# Lecture Notes: A Two-Helix Binder Surface on a Chemotaxis Receptor Domain

The target is a methyl-accepting chemotaxis protein, possibly just one domain of it.

Target sequence: MASQWHSQVSQKLFMARTLLKQAQNVPSAEPEAQAPGTDQALLREAAIQGATELMIRARRLLLNLIAQLYQHRSAEPATLAELAGLIGEETNEVRQLRELERQAGSWWNHLEQLETAQSRPAEPRKTVSADNIIAISAETGPDRSGTALLNTVGAMKIFADDLAEQHSEW

The binder is a 68-residue minibinder.

Starting design: NNLSKYERERLKIASYGVGGLLYQMLKEKYGKASEESLVKQFRDLLDVSDPEVIKFFRDHLRKNYLNQ

Every structure below, and every effect on binding, comes from a structure prediction model and not from a laboratory test.

## Position 14 in helix 1 and position 45 in helix 2

The first variant carries A14G/L45F, one swap in each of the binder's first two helices. It ranks worse than the template, which here is the starting design. In the template, A14 packs against the target's E53, while L45 packs on the target's M15 and L54 and its backbone hydrogen-bonds to K12. The model does not settle on a placement for the variant, so its new contacts cannot be read. Phenylalanine is bulkier than leucine and may not fit beside M15 and L54, but the two swaps are not separated. The template stays as it was.

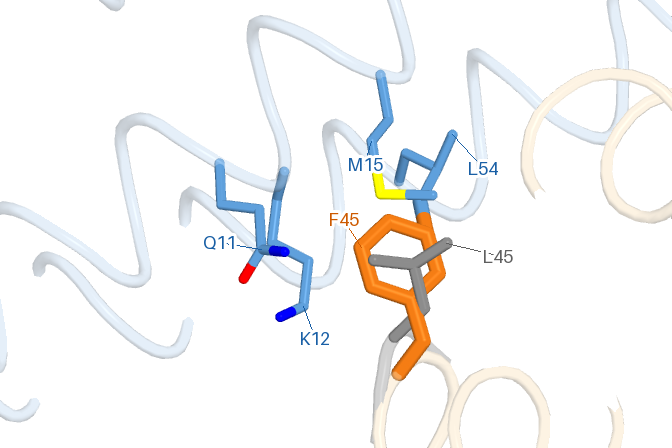
Close-up of L45F, with the old side chain in gray, the new one in orange and the target's Q11, K12, M15 and L54 in blue. Each close-up shows one of several predicted models, with close polar atoms joined by dashes; some don't hold up in repeat predictions, and the text doesn't count them.

Next comes A14M/Y23H, both in helix 1. This pair is predicted to weaken binding, and the template is kept. A14 is the one with a contact to lose, its packing on the target's E53; Y23 has no steady contact with the target. The variant's own interface is too uncertain to describe. Methionine is much larger than alanine, so crowding near E53 is a plausible cause, though Y23H cannot be ruled out.

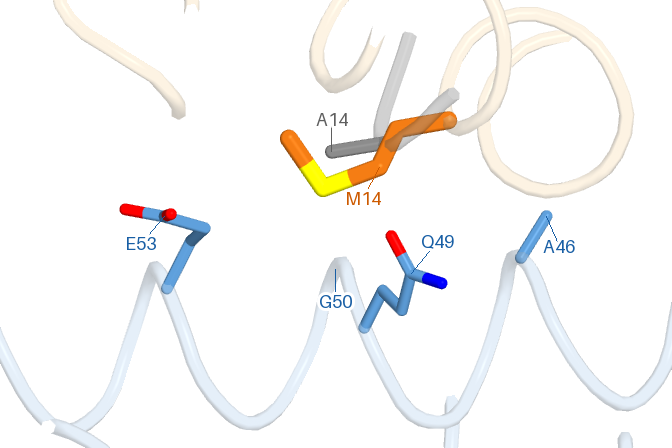
Close-up of A14M, with the target's A46, Q49, G50 and E53.

## The middle of helix 1

The single swap L21Y is predicted to diminish binding, so L21 stays in the template. This leucine packs on three target residues, M15, T18 and L19. With no reliable placement for the tyrosine, we cannot say which of these contacts survive. Because the swap stands alone, the result belongs to it. A likely reason is that tyrosine brings a larger ring and a polar hydroxyl to a spot that leucine fills with a compact, greasy side chain.

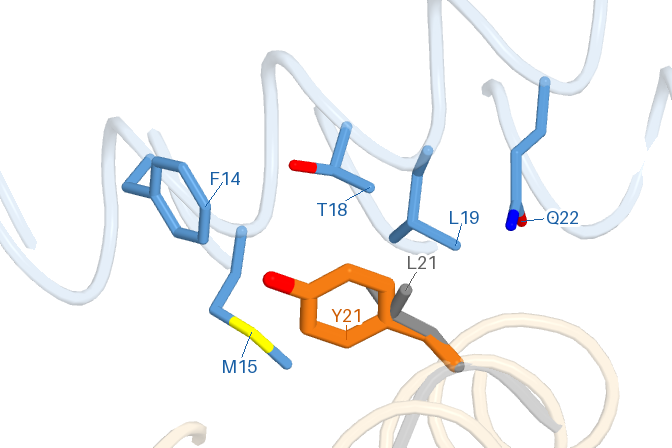
Close-up of L21Y, with the variant laid onto the earlier design's pose and the target's F14, M15, T18, L19 and Q22.

I13L/G17A changes two more helix 1 positions. The pair ranks worse, and neither swap is carried forward. In the template, I13 packs on the target's Q49, and G17 only grazes L19 and A46. Both swaps are modest and keep the side chains nonpolar, and the model gives no trustworthy view of the new interface. The contacts therefore leave this result unexplained, and nothing here tells us which swap is responsible.

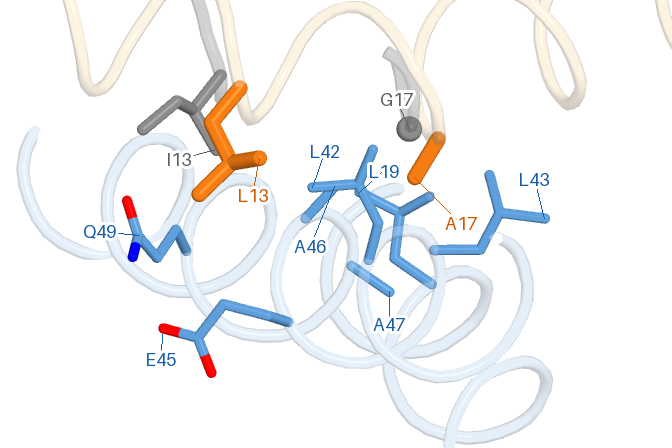
Close-up of G17A and I13L, with the target's L19, L42, L43, E45, A46, A47 and Q49.

## Around E53, L54 and R57

R10E/L45H pairs a swap in helix 1 with one in helix 2. It is predicted to weaken binding, and the template is unchanged. R10 forms a salt bridge with the target's E53 and packs on Q118; L45 packs on M15 and L54, with its backbone bonded to K12. No dependable arrangement emerges for the variant. Glutamate would set a negative charge near the negative E53, and histidine is more polar than leucine, so either swap could plausibly contribute.

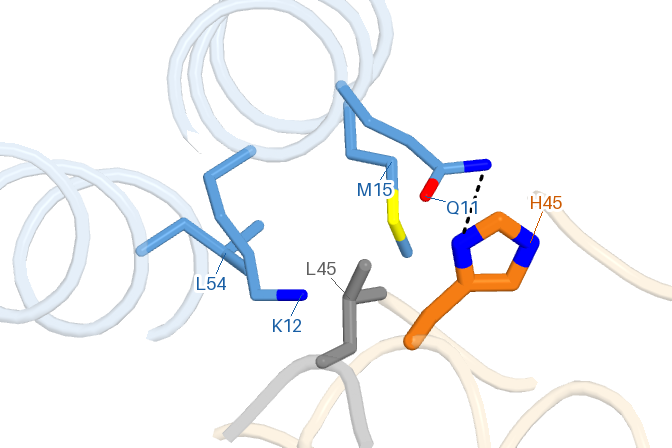
Close-up of L45H, with the target's Q11, K12, M15 and L54.

L11I/L46M again touches both helices. This variant ranks far better than the template and becomes the new one, carrying both swaps. At position 46, leucine packs on the target's E53 and L54, and methionine keeps both while adding R57; the backbone hydrogen bond to R57 remains. At position 11, a marginal touch on E53 becomes a marginal touch on R57. Methionine's long, flexible side chain may help it reach R57, but the pair was tried together, so the gain cannot be assigned to M46 alone.

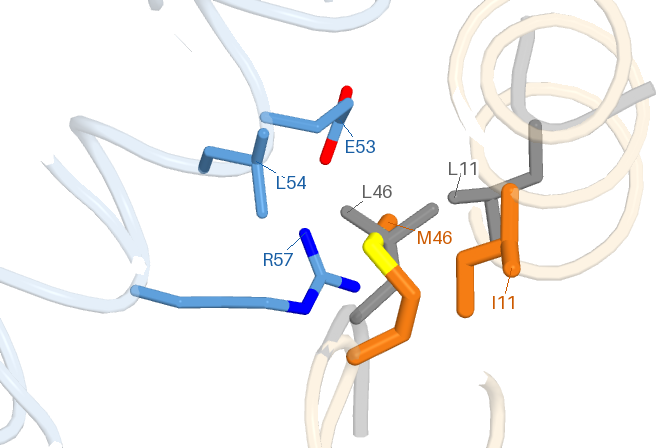
Close-up of L46M and L11I, with the target's E53, L54 and R57.

## Helix 1 from position 6 to position 17

G17A now appears by itself. It is predicted to boost binding, and A17 joins the template. Glycine had only grazed the target's L19 and A46; alanine packs on A46 and A47. Nearby, I13 gains packing on A46, while R10 loses a hydrogen bond to S119 and A14 loses its packing on E53. The added methyl group probably fills a little space beside the two target alanines. The same swap sat in a lower-ranked pair earlier, so its value may depend on its surroundings.

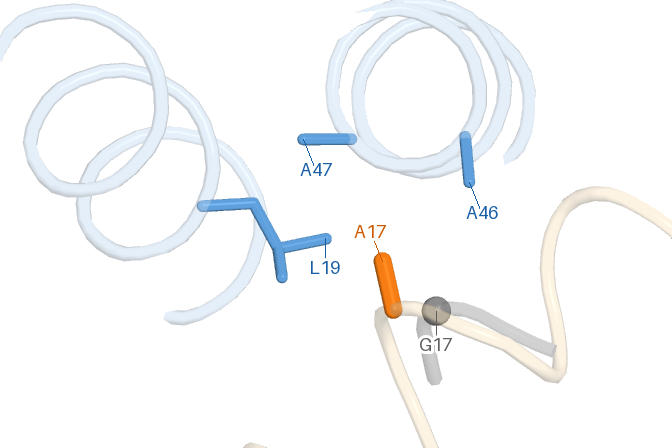
Close-up of G17A, with the target's L19, A46 and A47.

Y6S, near the start of helix 1, leaves predicted binding about the same, and the template keeps Y6. The tyrosine packs on the target's P121, in a loop; the serine has no steady contact there. Elsewhere, A17 picks up packing on L19. Losing a large aromatic side chain at no clear cost suggests that the P121 contact contributes little to the prediction.

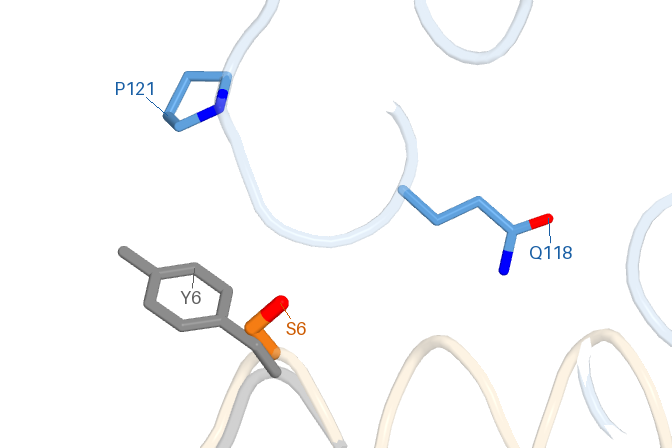
Close-up of Y6S, with the target's Q118 and P121.

I13L/D44E joins a helix 1 swap to one at the start of the helix 2 contact region. The variant ranks better, and both swaps enter the template. Leucine at 13 packs on the target's A46 and Q49, just as isoleucine did. At 44, aspartate barely reached K12, whereas the backbone of E44 hydrogen-bonds to it. R10 and A14 also gain packing on Q49. These added contacts fit the improvement, but they do not show which swap matters more.

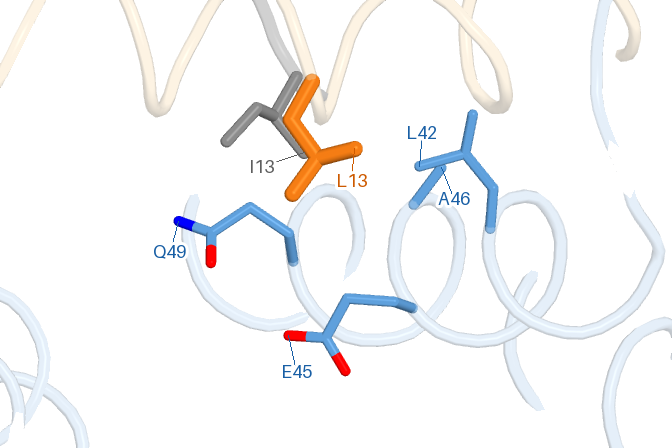
Close-up of I13L, with the target's L42, E45, A46 and Q49.

## Positions 22, 11, 13 and 10

L22F, a single swap in helix 1, ranks far worse, and L22 is retained. The leucine packs on the target's M15. Once phenylalanine replaces it, the predicted complex is no longer well defined, so the fate of that contact is unknown. The larger, rigid aromatic ring may be too bulky for the space next to M15.

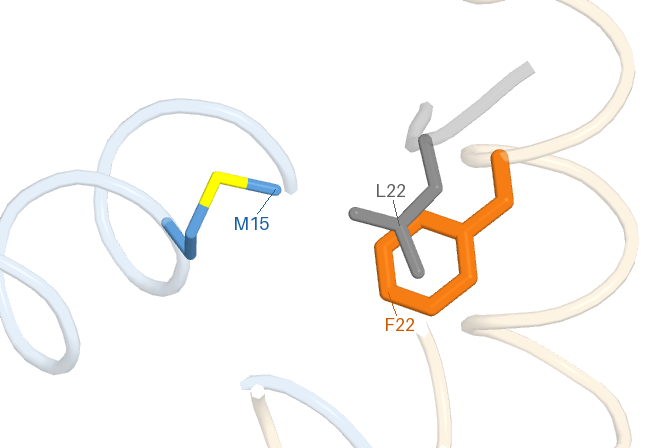
Close-up of L22F, with the target's M15.

I11L reverses one of the swaps the template gained earlier. It is predicted to weaken binding, so I11 stays. The direct contacts hardly differ: isoleucine lightly touches the target's R57, and leucine lightly touches E53 and R57. The clearer change is at Y6, which loses packing on Q118 and S119. The two side chains are alike in size and polarity, so the contacts at position 11 do not account for the result.

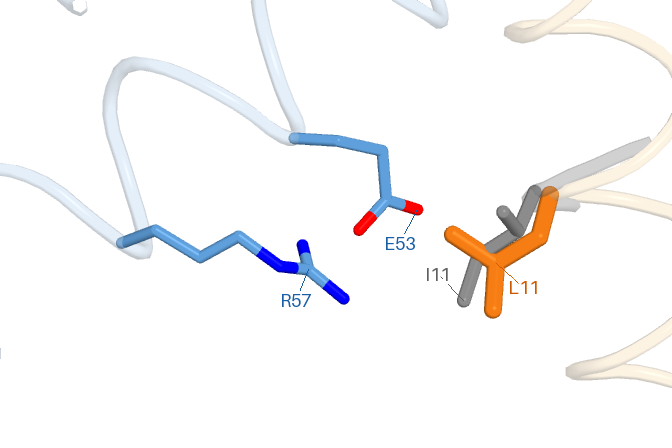
Close-up of I11L, with the target's E53 and R57.

L13F/D47F places a phenylalanine in helix 1 and another in the loop after helix 2's contact residues. The variant ranks far worse, and neither swap is kept. L13 packs on the target's A46 and Q49; D47 comes only marginally close to R57. The new contacts cannot be resolved. A bulky ring in place of L13 could crowd A46 and Q49, and D47F also removes a negative charge near the positive R57. The pair does not tell these possibilities apart.

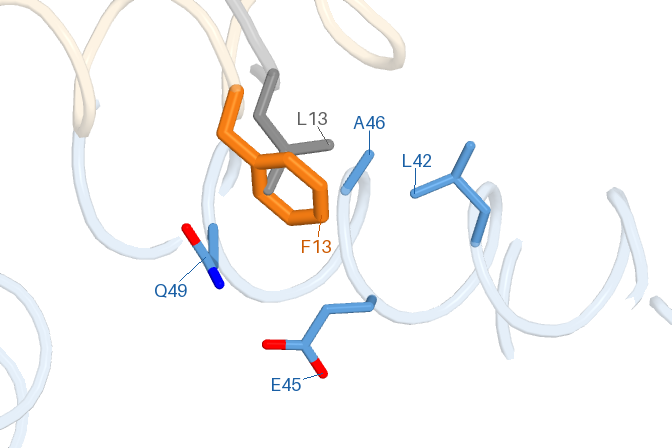
Close-up of L13F, with the target's L42, E45, A46 and Q49.

R10Q/L21M changes two well-connected helix 1 residues. Predicted binding drops sharply, and the template is retained. R10 packs on the target's Q49 and Q118, forms a salt bridge with E53, and hydrogen-bonds through its side chain to the backbone of Q118. L21 packs on M15, T18 and L19. The model offers no firm picture of what replaces these contacts. Glutamine lacks arginine's positive charge and so cannot form the salt bridge, which is a likely part of the loss, but L21M may share in it.

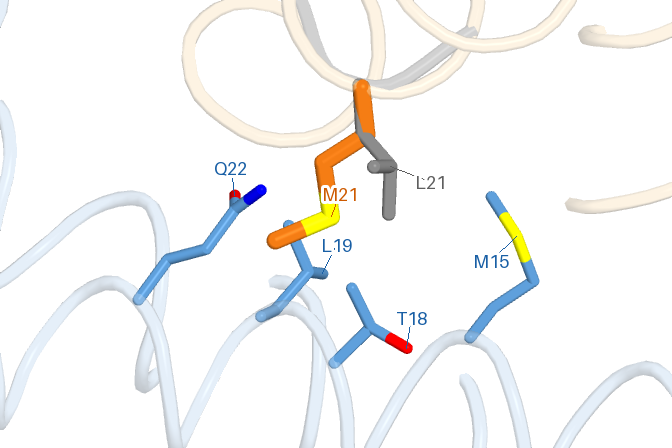
Close-up of L21M, with the variant laid onto the earlier design's pose and the target's M15, T18, L19 and Q22.

## Positions 20 and 30, then back to 13, 17, 10 and 16

G20K/Y30N changes two helix 1 residues that have no steady contact with the target. The variant ranks better, and both swaps join the template. K20 just brushes the target's L43, and N30 still makes no steady contact. These contacts are too slight to explain the gain, and the pairing hides which swap brings it. The most we can say is that polar side chains are accepted at both positions.

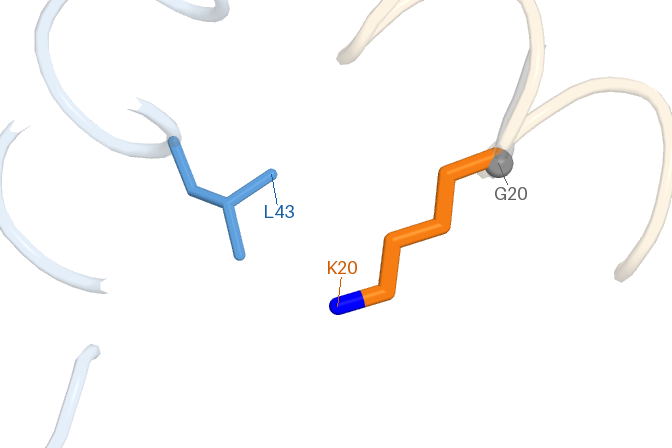
Close-up of G20K, with the target's L43.

L13I/A17T makes two small changes in helix 1. It ranks far worse, so L13 and A17 remain. Isoleucine at 13 only skims the target's Q49 and no longer packs on A46, whereas T17 keeps the packing on A46 and A47. R10 and A14 both lose packing on Q49. R10 packs on E53 but lies close to R57, which has the same charge. D47 gains a salt bridge with K12. The thinner contact with A46 and Q49 may drive the loss, though A17T is not cleared.

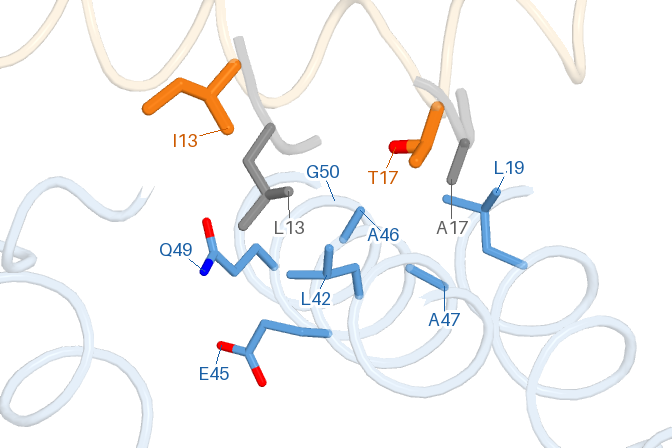
Close-up of A17T and L13I, with the target's L19, L42, E45, A46, A47, Q49 and G50.

R10Q/Y16F is predicted to diminish binding, and neither helix 1 swap is adopted. Here the new contacts can be read. Q10 packs on the target's Q49 and hydrogen-bonds to it, but the salt bridge with E53 and both contacts with Q118 are gone. At 16, tyrosine and phenylalanine alike pack on L42. Losing arginine's charge opposite E53 is the likeliest reason, although the removal of Y16's hydroxyl was not tested separately.

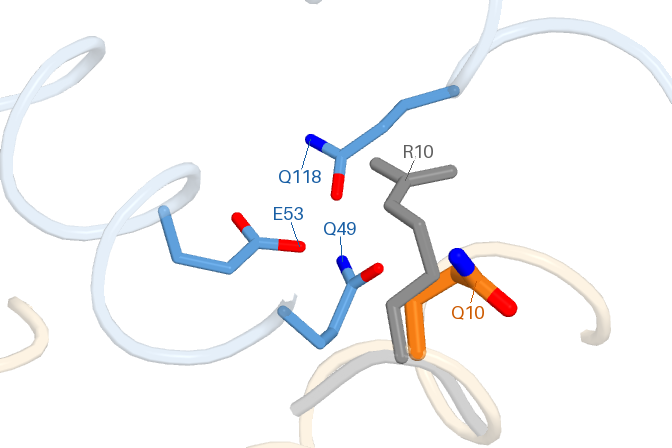
Close-up of R10Q, with the target's Q49, E53 and Q118.

## Position 6 and the M15 surface

Y6E/L45I leaves predicted binding essentially unchanged, and the template stays as it is. E6 loses the packing on the target's P121. I45 does everything L45 did: it packs on Q11, K12, M15 and L54, and its backbone bonds to K12. A17 also gains packing on L19. Isoleucine is about as large and as greasy as leucine, which fits the preserved contacts.

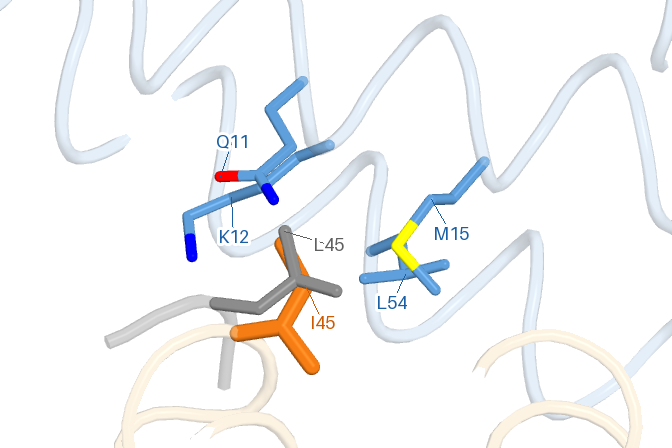
Close-up of L45I, with the target's Q11, K12, M15 and L54.

L21F/L45F puts an aromatic ring in each helix. The variant ranks far worse, and both leucines are kept. L21 packs on the target's M15, T18 and L19; L45 packs on Q11, K12, M15 and L54. How the two rings would sit is left unclear by the model. Both leucines share M15, so added bulk there is a reasonable suspect, with the blame undivided between the swaps.

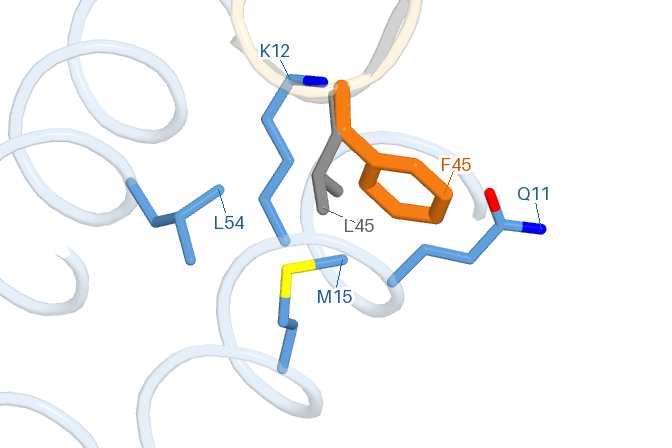
Close-up of L45F, with the target's Q11, K12, M15 and L54.

M25L, toward the far end of helix 1's contact surface, is predicted to bind about as well as the template, which keeps M25. Methionine packs on the target's F14 and M15; leucine packs on M15 only. Both are flexible, nonpolar side chains, and the F14 contact seems to add little.

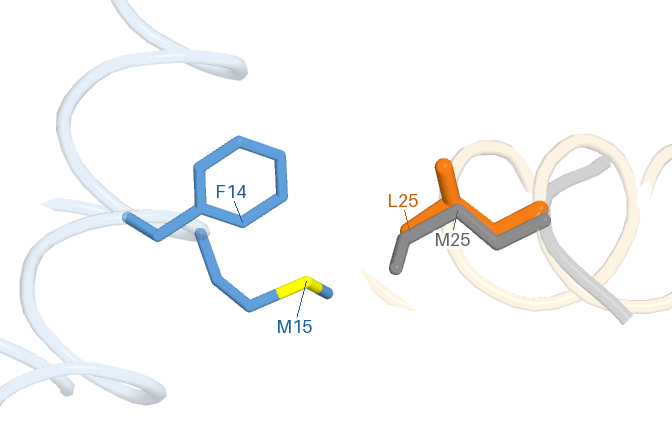
Close-up of M25L, with the target's F14 and M15.

The best design overall is the template set by G20K/Y30N. It carries L11I, I13L, G17A, G20K, Y30N, D44E and L46M, and it ranks far better than the starting design.

Final design: NNLSKYERERIKLASYAVGKLLYQMLKEKNGKASEESLVKQFRELMDVSDPEVIKFFRDHLRKNYLNQ

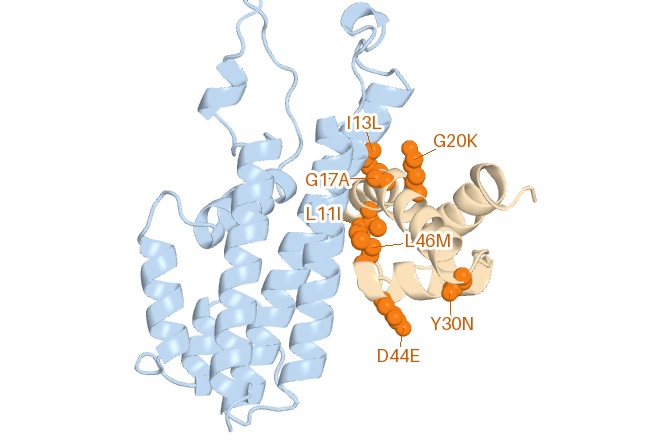
The whole final complex, with the target in pale blue, the binder in pale orange and the side chains that differ from the start as orange spheres.

## What this target wants from a binder

The predictions favor a nonpolar surface built from both helices around the target's M15. Binder positions 21, 22 and 45 carry it. Leucine is the safe choice at 21 and 22: L21Y and L22F each weaken predicted binding on their own. Position 45 appears to accept leucine or isoleucine, while phenylalanine and histidine appear only in lower-ranked pairs. Position 25 takes methionine or leucine equally well.

Beside the target's A46, A47 and Q49, the predictions favor small or compact side chains. Alanine at 17 helps when tried alone on the improved template. Alanine also looks right at 14, where glycine and methionine both appear in weaker pairs. Leucine at 13 belongs to the best design, but its benefit depends on context and was never isolated.

Near E53, position 10 favors arginine, whose positive charge suits that glutamate. All three pairs that replace it rank worse, though none tests it alone. Methionine at 46 fits alongside E53 and L54, with its share of the early gain unproven. Isoleucine is preferred to leucine at 11, for reasons the contacts do not show.

Position 6 is forgiving, since losing the P121 contact costs little. The gains that came with E44, K20 and N30 are real in the predictions but cannot be assigned to single residues. Above all, the predictions advise against aromatic rings at the leucines facing M15, and against giving up the positive charge opposite E53.